The site on this target, a C2H2-type domain-containing protein from an Acidobacteriota bacterium, poses a problem of mixed chemistry. Hydrophobic side chains lie among positive charges and exposed backbone groups, so a binder must cover greasy surface without leaving polar groups unpaired. The binder here is an 87-residue helical miniprotein.

Target sequence: MPNYRCPMCRKICAEHLDLARHYLGQTDKKHKEWLKTQGLSYAALIKAQVTEFGNKGYEALAEVLKKEATVIDEI

Starting binder: MIDRVRRDMENAIAEIERILKLAPKSPMAHMEAKRIAKRTINSLLNLSDSLNALVKRSKKSHYSKAIQRKLQEIAALITKMDAALDQ

Modelled complex:
């Protein structure tokens, strides 16, 4: 199974949903700004994740992480 | 569970606001505020994971109306915490 790495802390996850969960737990400005370059809002993702059943925040971010391979650059 | 997380988040926001009001130009103050925010967000994600598991176990596809109201209060606090960090 492929592994996916978060560039900020070198965290490796077996699934994109797990990586998305890790990513949303990173509240620093660089992580938030990278999301903005992808057309996403950190606050909106957290709100979607918390307020609705179905892991909507994790799933939305996981789709972007799939496109950006296994490394997320600092921006 | 939800009410405890909400109260902890309110306290975290108040502490962030206090720290940054006291030392608004201090890099160390901003680091501490960010640590508080990170801990708080991780508590919210843990809460979300727990609630999703409960709904899945009950074979439902949505949160109850009462739970949704409590979670909307937390959503408003997310906005307030972001504003506090950006002051």
């Amino acid at each position: 199974m492929p592994n996916y790495r978060c560039p900020m802390c070198r965290k490796i996850c077996a699934e994109h949903l797990d990586l998305a969960r890790h990513y949303l737990g990173q509240t620093d400005k660089k992580h938030k700004e990278w999301l903005k370059t992808q057309g996403l809002s950190y606050a909106a993702l957290i709100k979607a994740q918390v307020t609705e059943f179905g892991n909507k925040g994790y799933e939305a971010l996981a789709e972007v992480l799939k496109k950006e391979a296994t490394v997320i650059d600092e921006i | 569970m939800i009410d405890r997380v909400r109260r902890d988040m309110e306290n975290a926001i108040a502490e962030i606001e206090r720290i940054l009001k006291l030392a608004p130009k201090s890099p160390m103050a901003h680091m501490e505020a960010k640590r508080i925010a990170k801990r708080t967000i991780n508590s919210l994600l843990n809460l979300s994971d727990s609630l999703n598991a409960l709904v899945k176990r009950s074979k439902k596809s949505h949160y109850s109306k009462a739970i949704q109201r409590k979670l909307q209060e937390i959503a408003a606090l997310i906005t307030k915490m972001d504003a506090a960090l950006d002051q």

Nothing is measured in the laboratory: the structures are computed, and each effect is judged from those predictions.

At the outset, the binder's second helix runs past target Thr27, Arg21 and Tyr58 to Phe53. A loop carrying Tyr63 rests on target residues 51 to 53, and the third helix lies against target Ile46, Lys47, Val50 and Thr51. Each step mutates the current lead, initially the starting design, and is compared with it.

## Step 1: Ala37

Ala37, in the second helix, has no steady contact with the target. Introduce glutamine in place of Ala37, and the prediction is an improvement in binding. Gln37 packs against target Thr27, probably because its longer, neutral side chain spans a gap that a methyl group cannot. This variant becomes the current lead.

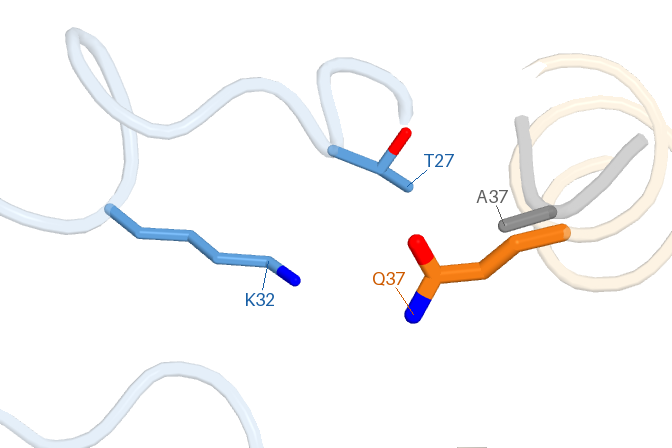
Glutamine in place of Ala37, near target Thr27 and Lys32, with the old side chain gray, the new one orange and target residues blue. Throughout, dashed lines are the polar contacts of just the one model drawn; the text counts only contacts that most of the models share.

## Step 2: Lys80

Arginine in place of Lys80 alters a third-helix residue with no lasting target contact. The takeaway is that predicted binding holds steady. Arginine keeps the charge and also fails to engage the target, and it is not retained.

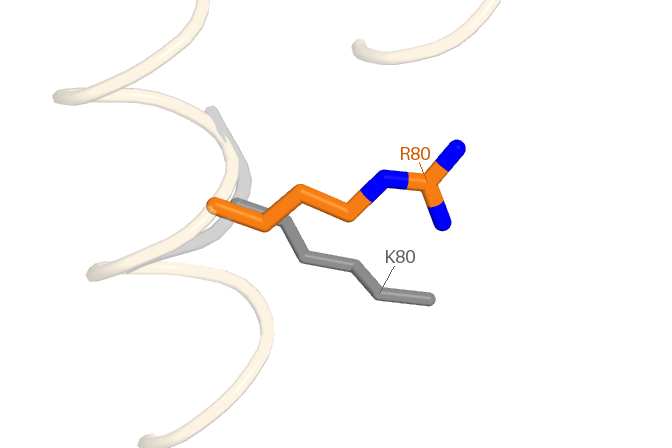
Arginine in place of Lys80, with no target residue close enough to draw.

## Step 3: Asn52 and Ala75

This step puts leucine in place of Asn52 and aspartate in place of Ala75. Asn52, in the second helix, packs against target Phe53 and hydrogen-bonds to target Asn55 and the Gly54 backbone; Ala75, in the third, grazes target Lys47 and Thr51. Following both mutations, the binder is expected to bind as tightly as the current lead. Leu52 keeps only the Phe53 contact, while Asp75 packs against both its neighbours and forms a salt bridge with target Lys47. Gains and losses may cancel, or may all be minor. Neither mutation is kept.

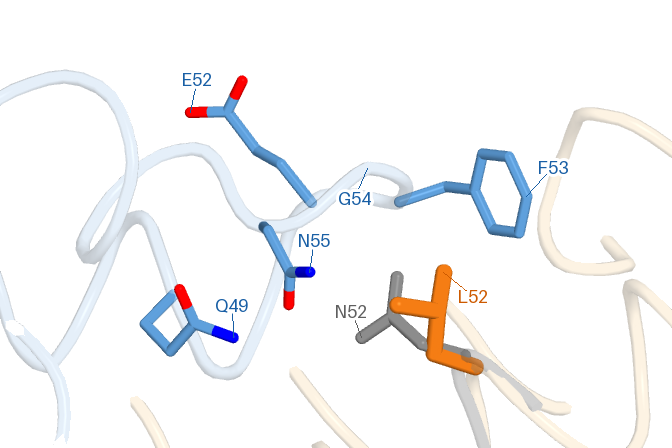
Leucine in place of Asn52, beside target Phe53, Gly54 and Asn55.

## Step 4: Asp49 and Lys56

In the second helix, Asp49 forms a salt bridge with target Arg21 and a hydrogen bond with target Tyr58, and Lys56 brushes target Phe53. Should tryptophan be put in place of both, predicted recognition continues unaltered. Trp49 gives up those polar bonds but still lies against Arg21, and Trp56 packs on Phe53. The added packing may offset the lost bonds. The lead stays as it is.

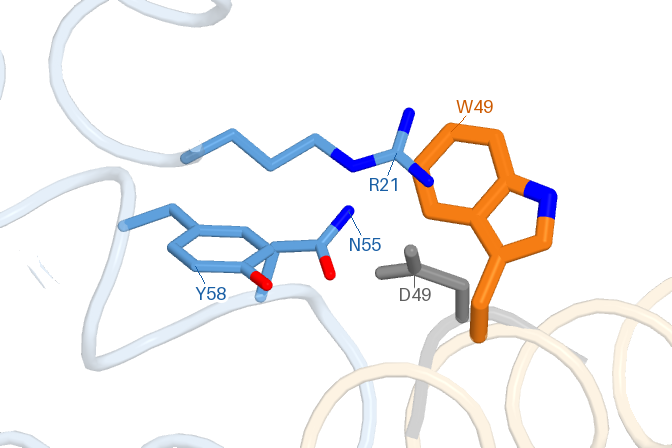
Tryptophan in place of Asp49, near target Arg21, Asn55 and Tyr58.

## Step 5: Leu44 and Tyr63

Methionine in place of Leu44 comes with isoleucine in place of Tyr63. Leu44, in the second helix, only skims target Val50, whereas Tyr63 covers target Thr51, Glu52 and Phe53. The modelled complex suggests that the pair loosens binding. Met44 reaches target Ile46 and Val50, but Ile63 retains only Phe53, and binder residues 41, 45 and 78 each lose a contact. Removing the broad ring is a plausible cause, though the mutations are not separated. Both are discarded.

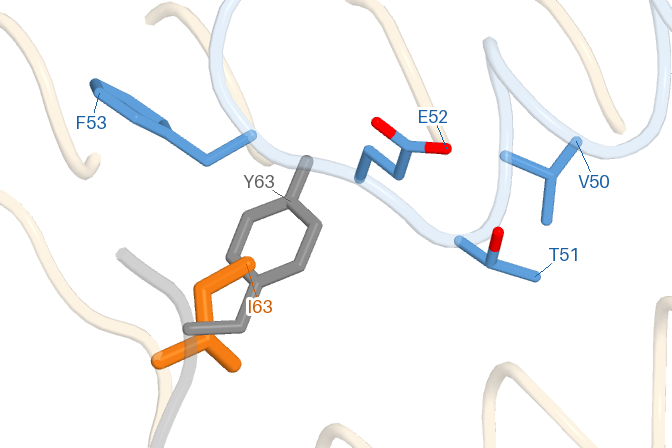
Isoleucine in place of Tyr63, by target Val50, Thr51, Glu52 and Phe53.

## Step 6: Lys56

Lys56 sits at the fringe of target Phe53. After arginine is put in place of Lys56, predicted affinity is the same. Arg56 packs more fully on the ring, as tryptophan does, but this peripheral contact seems to add little, and lysine stays.

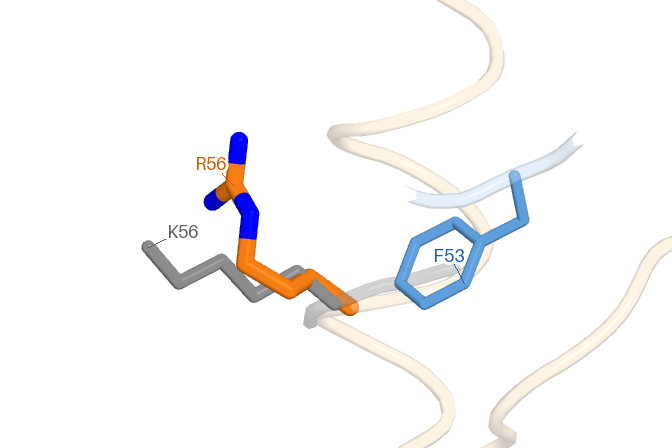
Arginine in place of Lys56, next to target Phe53.

## Step 7: Ile41 and Asn42

In the second helix, Ile41 packs against target Thr27 and Ile46, and Asn42 hydrogen-bonds to the backbone of target Gly25. Introduce tyrosine in place of Ile41 and histidine in place of Asn42, and a decline in binding is predicted. Both keep their partners, and Tyr41 adds target Tyr42, although binder Asn52 loses its bond to target Asn55. The contacts do not explain the decline; two rings may simply fit poorly here. Neither is adopted.

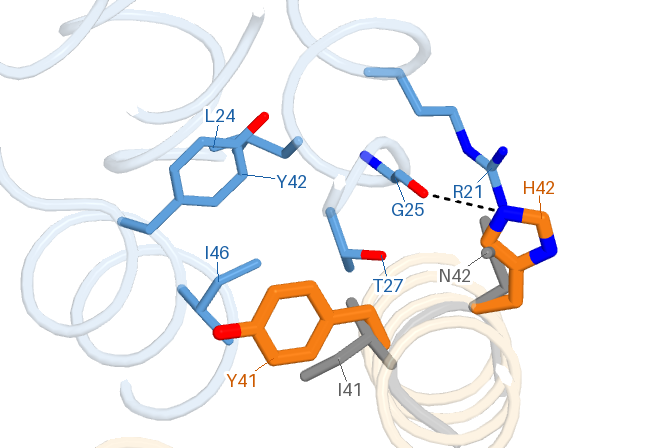
Tyrosine in place of Ile41 and histidine in place of Asn42, near target Gly25, Thr27, Tyr42 and Ile46.

## Step 8: Asn52

Histidine in place of Asn52 replaces the amide bonded to target Gly54 and Asn55. The takeaway from the model is that binding holds steady. His52 packs along target residues 53 to 55 without those hydrogen bonds, which suggests that they are replaceable. The current lead keeps asparagine.

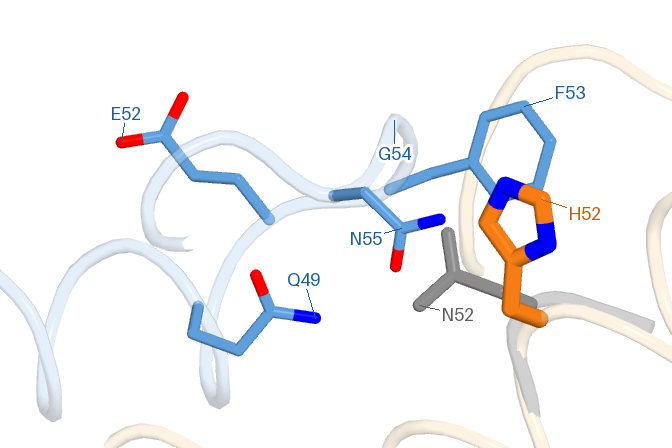
Histidine in place of Asn52, against target Phe53, Gly54 and Asn55.

## Step 9: Tyr63 and Leu71

Methionine in place of Tyr63 removes the ring lying over target residues 51 to 53, and lysine in place of Leu71 changes a third-helix contact with target Thr51. Following these mutations, the binder is expected to bind less tightly. Lys71 still touches Thr51, but Met63 holds only Phe53, echoing step 5. The loop may need tyrosine's breadth, although a charge at position 71 could also be costly. The pair is dropped.

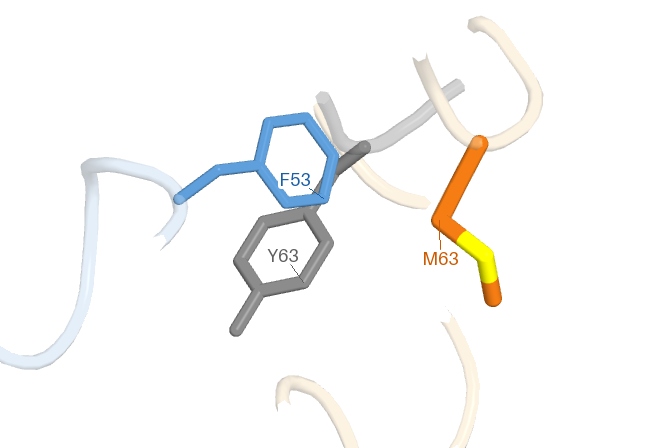
Methionine in place of Tyr63, near target Phe53, with the old binder laid onto the new pose.

## Step 10: Leu45

Leu45, in the second helix, rests against target Arg21, Leu24 and Tyr58. Should aspartate be put in place of Leu45, modelled recognition continues unaltered. Asp45 forms a salt bridge with Arg21 and takes over the Tyr58 hydrogen bond from binder Asp49, while nearby contacts rearrange. These polar partners probably compensate for the lost hydrophobic packing. Leucine is retained.

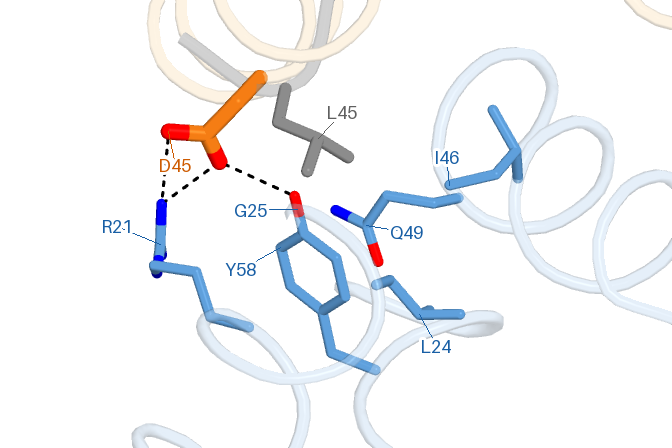
Aspartate in place of Leu45, among target Arg21, Leu24 and Tyr58.

## Step 11: Ala75

Ala75 makes only glancing contact with target Lys47 and Thr51. The modelled complex suggests that glutamate in place of Ala75 does not change binding. Glu75 packs against both but forms no salt bridge. As in step 3, an acid here brings no evident benefit, and alanine stays.

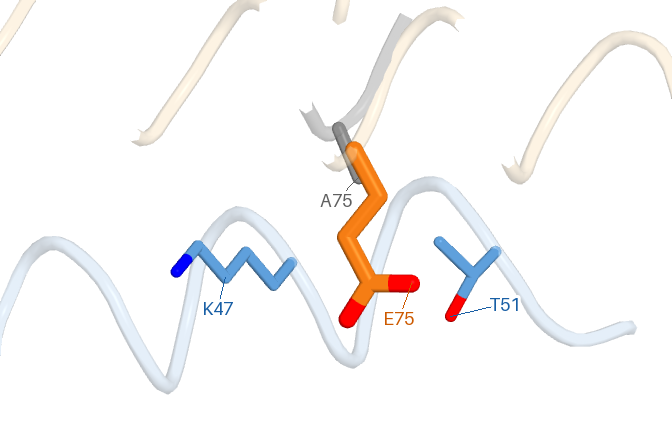
Glutamate in place of Ala75, beside target Lys47 and Thr51.

## Step 12: Asn52

Methionine in place of Asn52 sets a flexible, nonpolar chain where the amide meets target residues 53 to 55. After this mutation, computed affinity is the same. Met52 packs against all three, apparently an even trade for the hydrogen bonds, and is not carried forward.

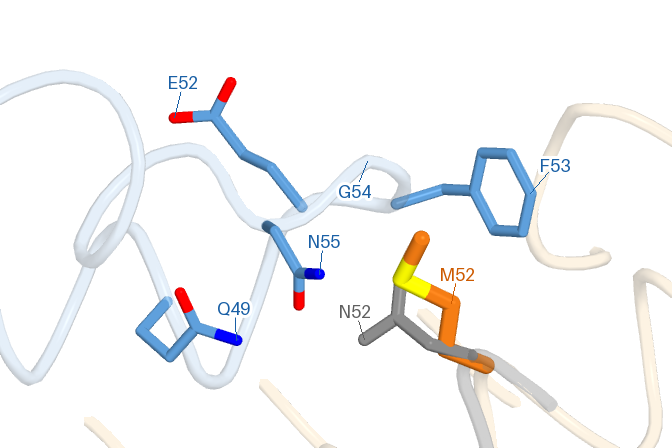
Methionine in place of Asn52, along target Phe53, Gly54 and Asn55.

## Step 13: His62

His62, in the binder's loop, lightly touches target Phe53. Introduce tyrosine in place of His62, and no shift in binding is predicted. The larger ring remains just as marginal, presumably because it lies at the edge of the interface. The lead is unchanged.

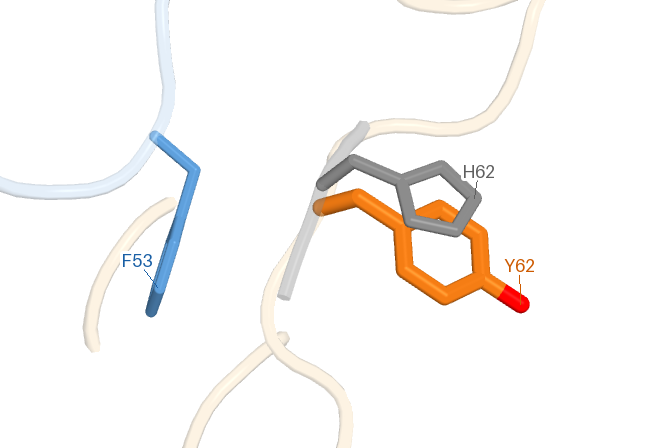
Tyrosine in place of His62, near target Phe53.

## Step 14: Gln37 and Ile78

Gln37 contacts target Thr27, and Ile78, in the third helix, contacts target Lys47. With lysine in place of Gln37 and methionine in place of Ile78, the takeaway is that predicted binding deteriorates. Met78 adds target Ile46, but Lys37 leaves Thr27 and brings its positive charge close to target Lys32. Binder Asn42 and Thr79 also lose hydrogen bonds. Repulsion is a reasonable explanation, though methionine may share the blame. Neither mutation is kept.

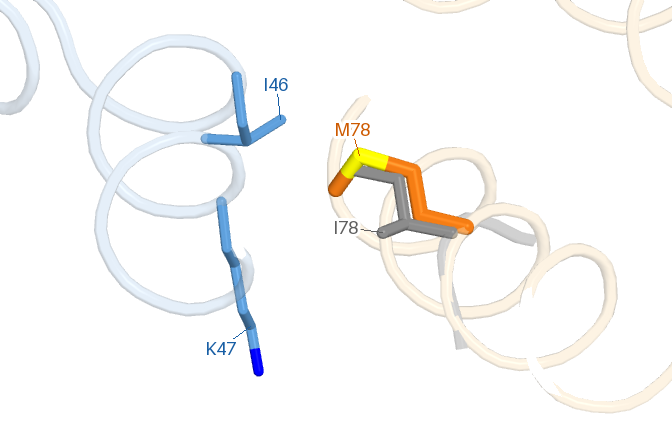
Methionine in place of Ile78, against target Ile46 and Lys47.

## Step 15: Asn52

Valine in place of Asn52 puts a short, branched group at the position that bonds to target Gly54 and Asn55. Following this mutation, the binder is predicted to bind as tightly as the current lead. Val52 touches only target Phe53, the one contact shared by every replacement here, so the others appear dispensable. Asparagine remains.

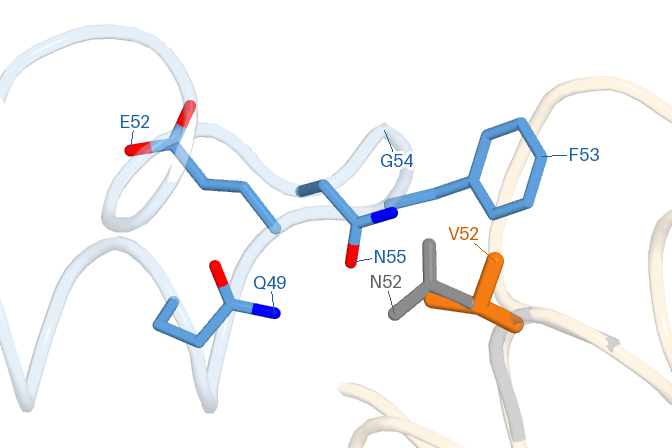
Valine in place of Asn52, by target Phe53, Gly54 and Asn55.

## Step 16: Leu71 and Gln72

In the third helix, Leu71 packs against target Thr51, which Gln72 just grazes. Should valine be put in place of both, recognition is predicted to improve. Val71 contacts target Val50 as well as Thr51, while Val72 has no steady partner. Binder Tyr63 gains a hydrogen bond to the backbone of target Glu52, and binder Asp82 reaches target Ala43. The smaller side chains may let the helix and loop settle closer. This variant becomes the current lead.

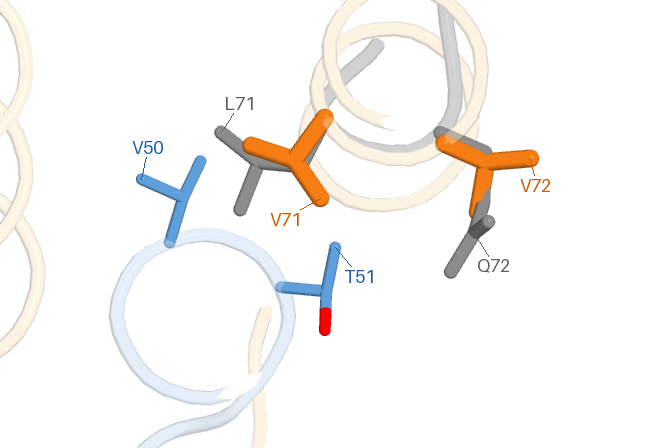
Valine in place of both Leu71 and Gln72, near target Val50 and Thr51.

## Step 17: Ser58

Ser58, late in the second helix, makes no stable target contact. The modelled complex suggests that lysine in place of Ser58 does not change binding. Even this longer side chain finds no partner, and serine is kept.

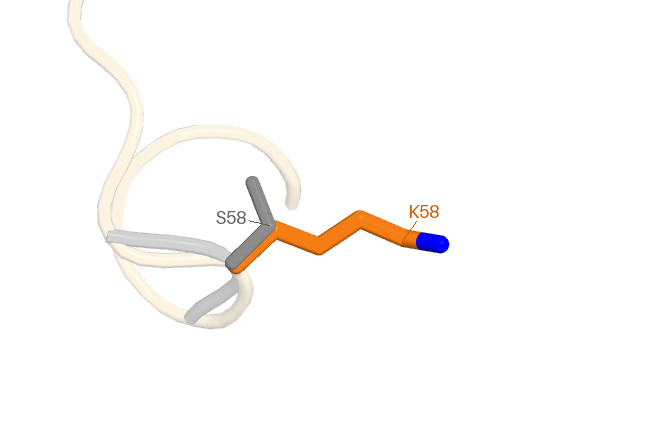
Lysine in place of Ser58, with no target residue near enough to draw.

## Step 18: Val72

Glutamine in place of Val72 restores the original residue at a position with no steady target contact. After this reversal, predicted affinity is the same, and Gln72 again only brushes target Thr51. Because Val71 is still present, the gain in step 16 most likely comes from that residue. The lead keeps Val72.

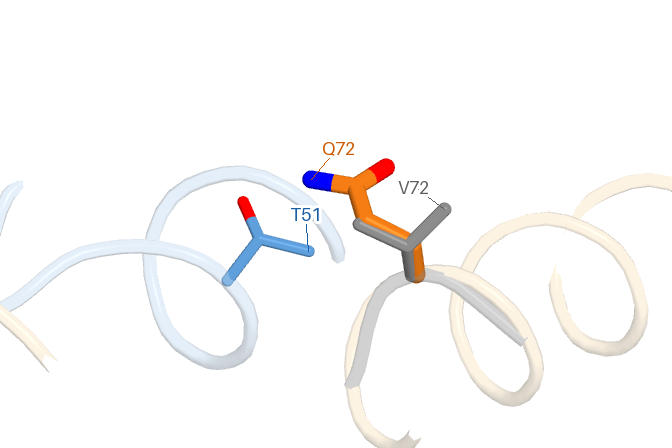
Glutamine in place of Val72, beside target Thr51.

## The resulting design

The best design overall is that of step 16, carrying Gln37, Val71 and Val72. Its interface is modelled with confidence, and it is predicted to bind far better than the starting design.

Final binder: MIDRVRRDMENAIAEIERILKLAPKSPMAHMEAKRIQKRTINSLLNLSDSLNALVKRSKKSHYSKAIQRKVVEIAALITKMDAALDQ

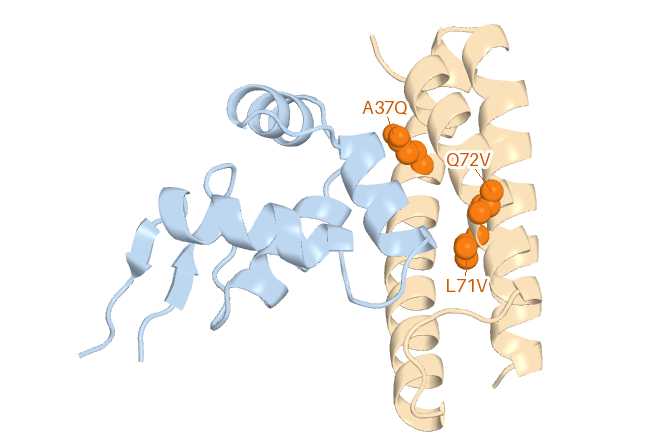
The whole final complex, with the target pale blue, the binder pale orange and side chains that differ from the start as orange spheres.

## What this target asks of a binder

The predictions favor a neutral polar side chain at binder position 37, long enough to reach target Thr27, and a compact hydrophobic one at 71, against target Val50 and Thr51. Between them, they favor keeping Tyr63 across target residues 51 to 53, Ile41 against target Thr27 and Ile46, Asn42 at the target Gly25 backbone, and Ile78 by target Lys47, although the evidence for these four comes from paired mutations.

Binder residues 45 and 49 cover target Arg21 and Tyr58, where packing and polar bonding appear interchangeable. Positions 52, 56, 62 and 75 tolerate the replacements tried without predicted gain, and 58, 72 and 80 contribute little contact.

With the same caution about paired mutations, the models argue against positive charge at 37 or 71, aliphatic replacements for Tyr63, and rings at both 41 and 42. Extra contacts alone do not reliably improve predicted binding to this surface.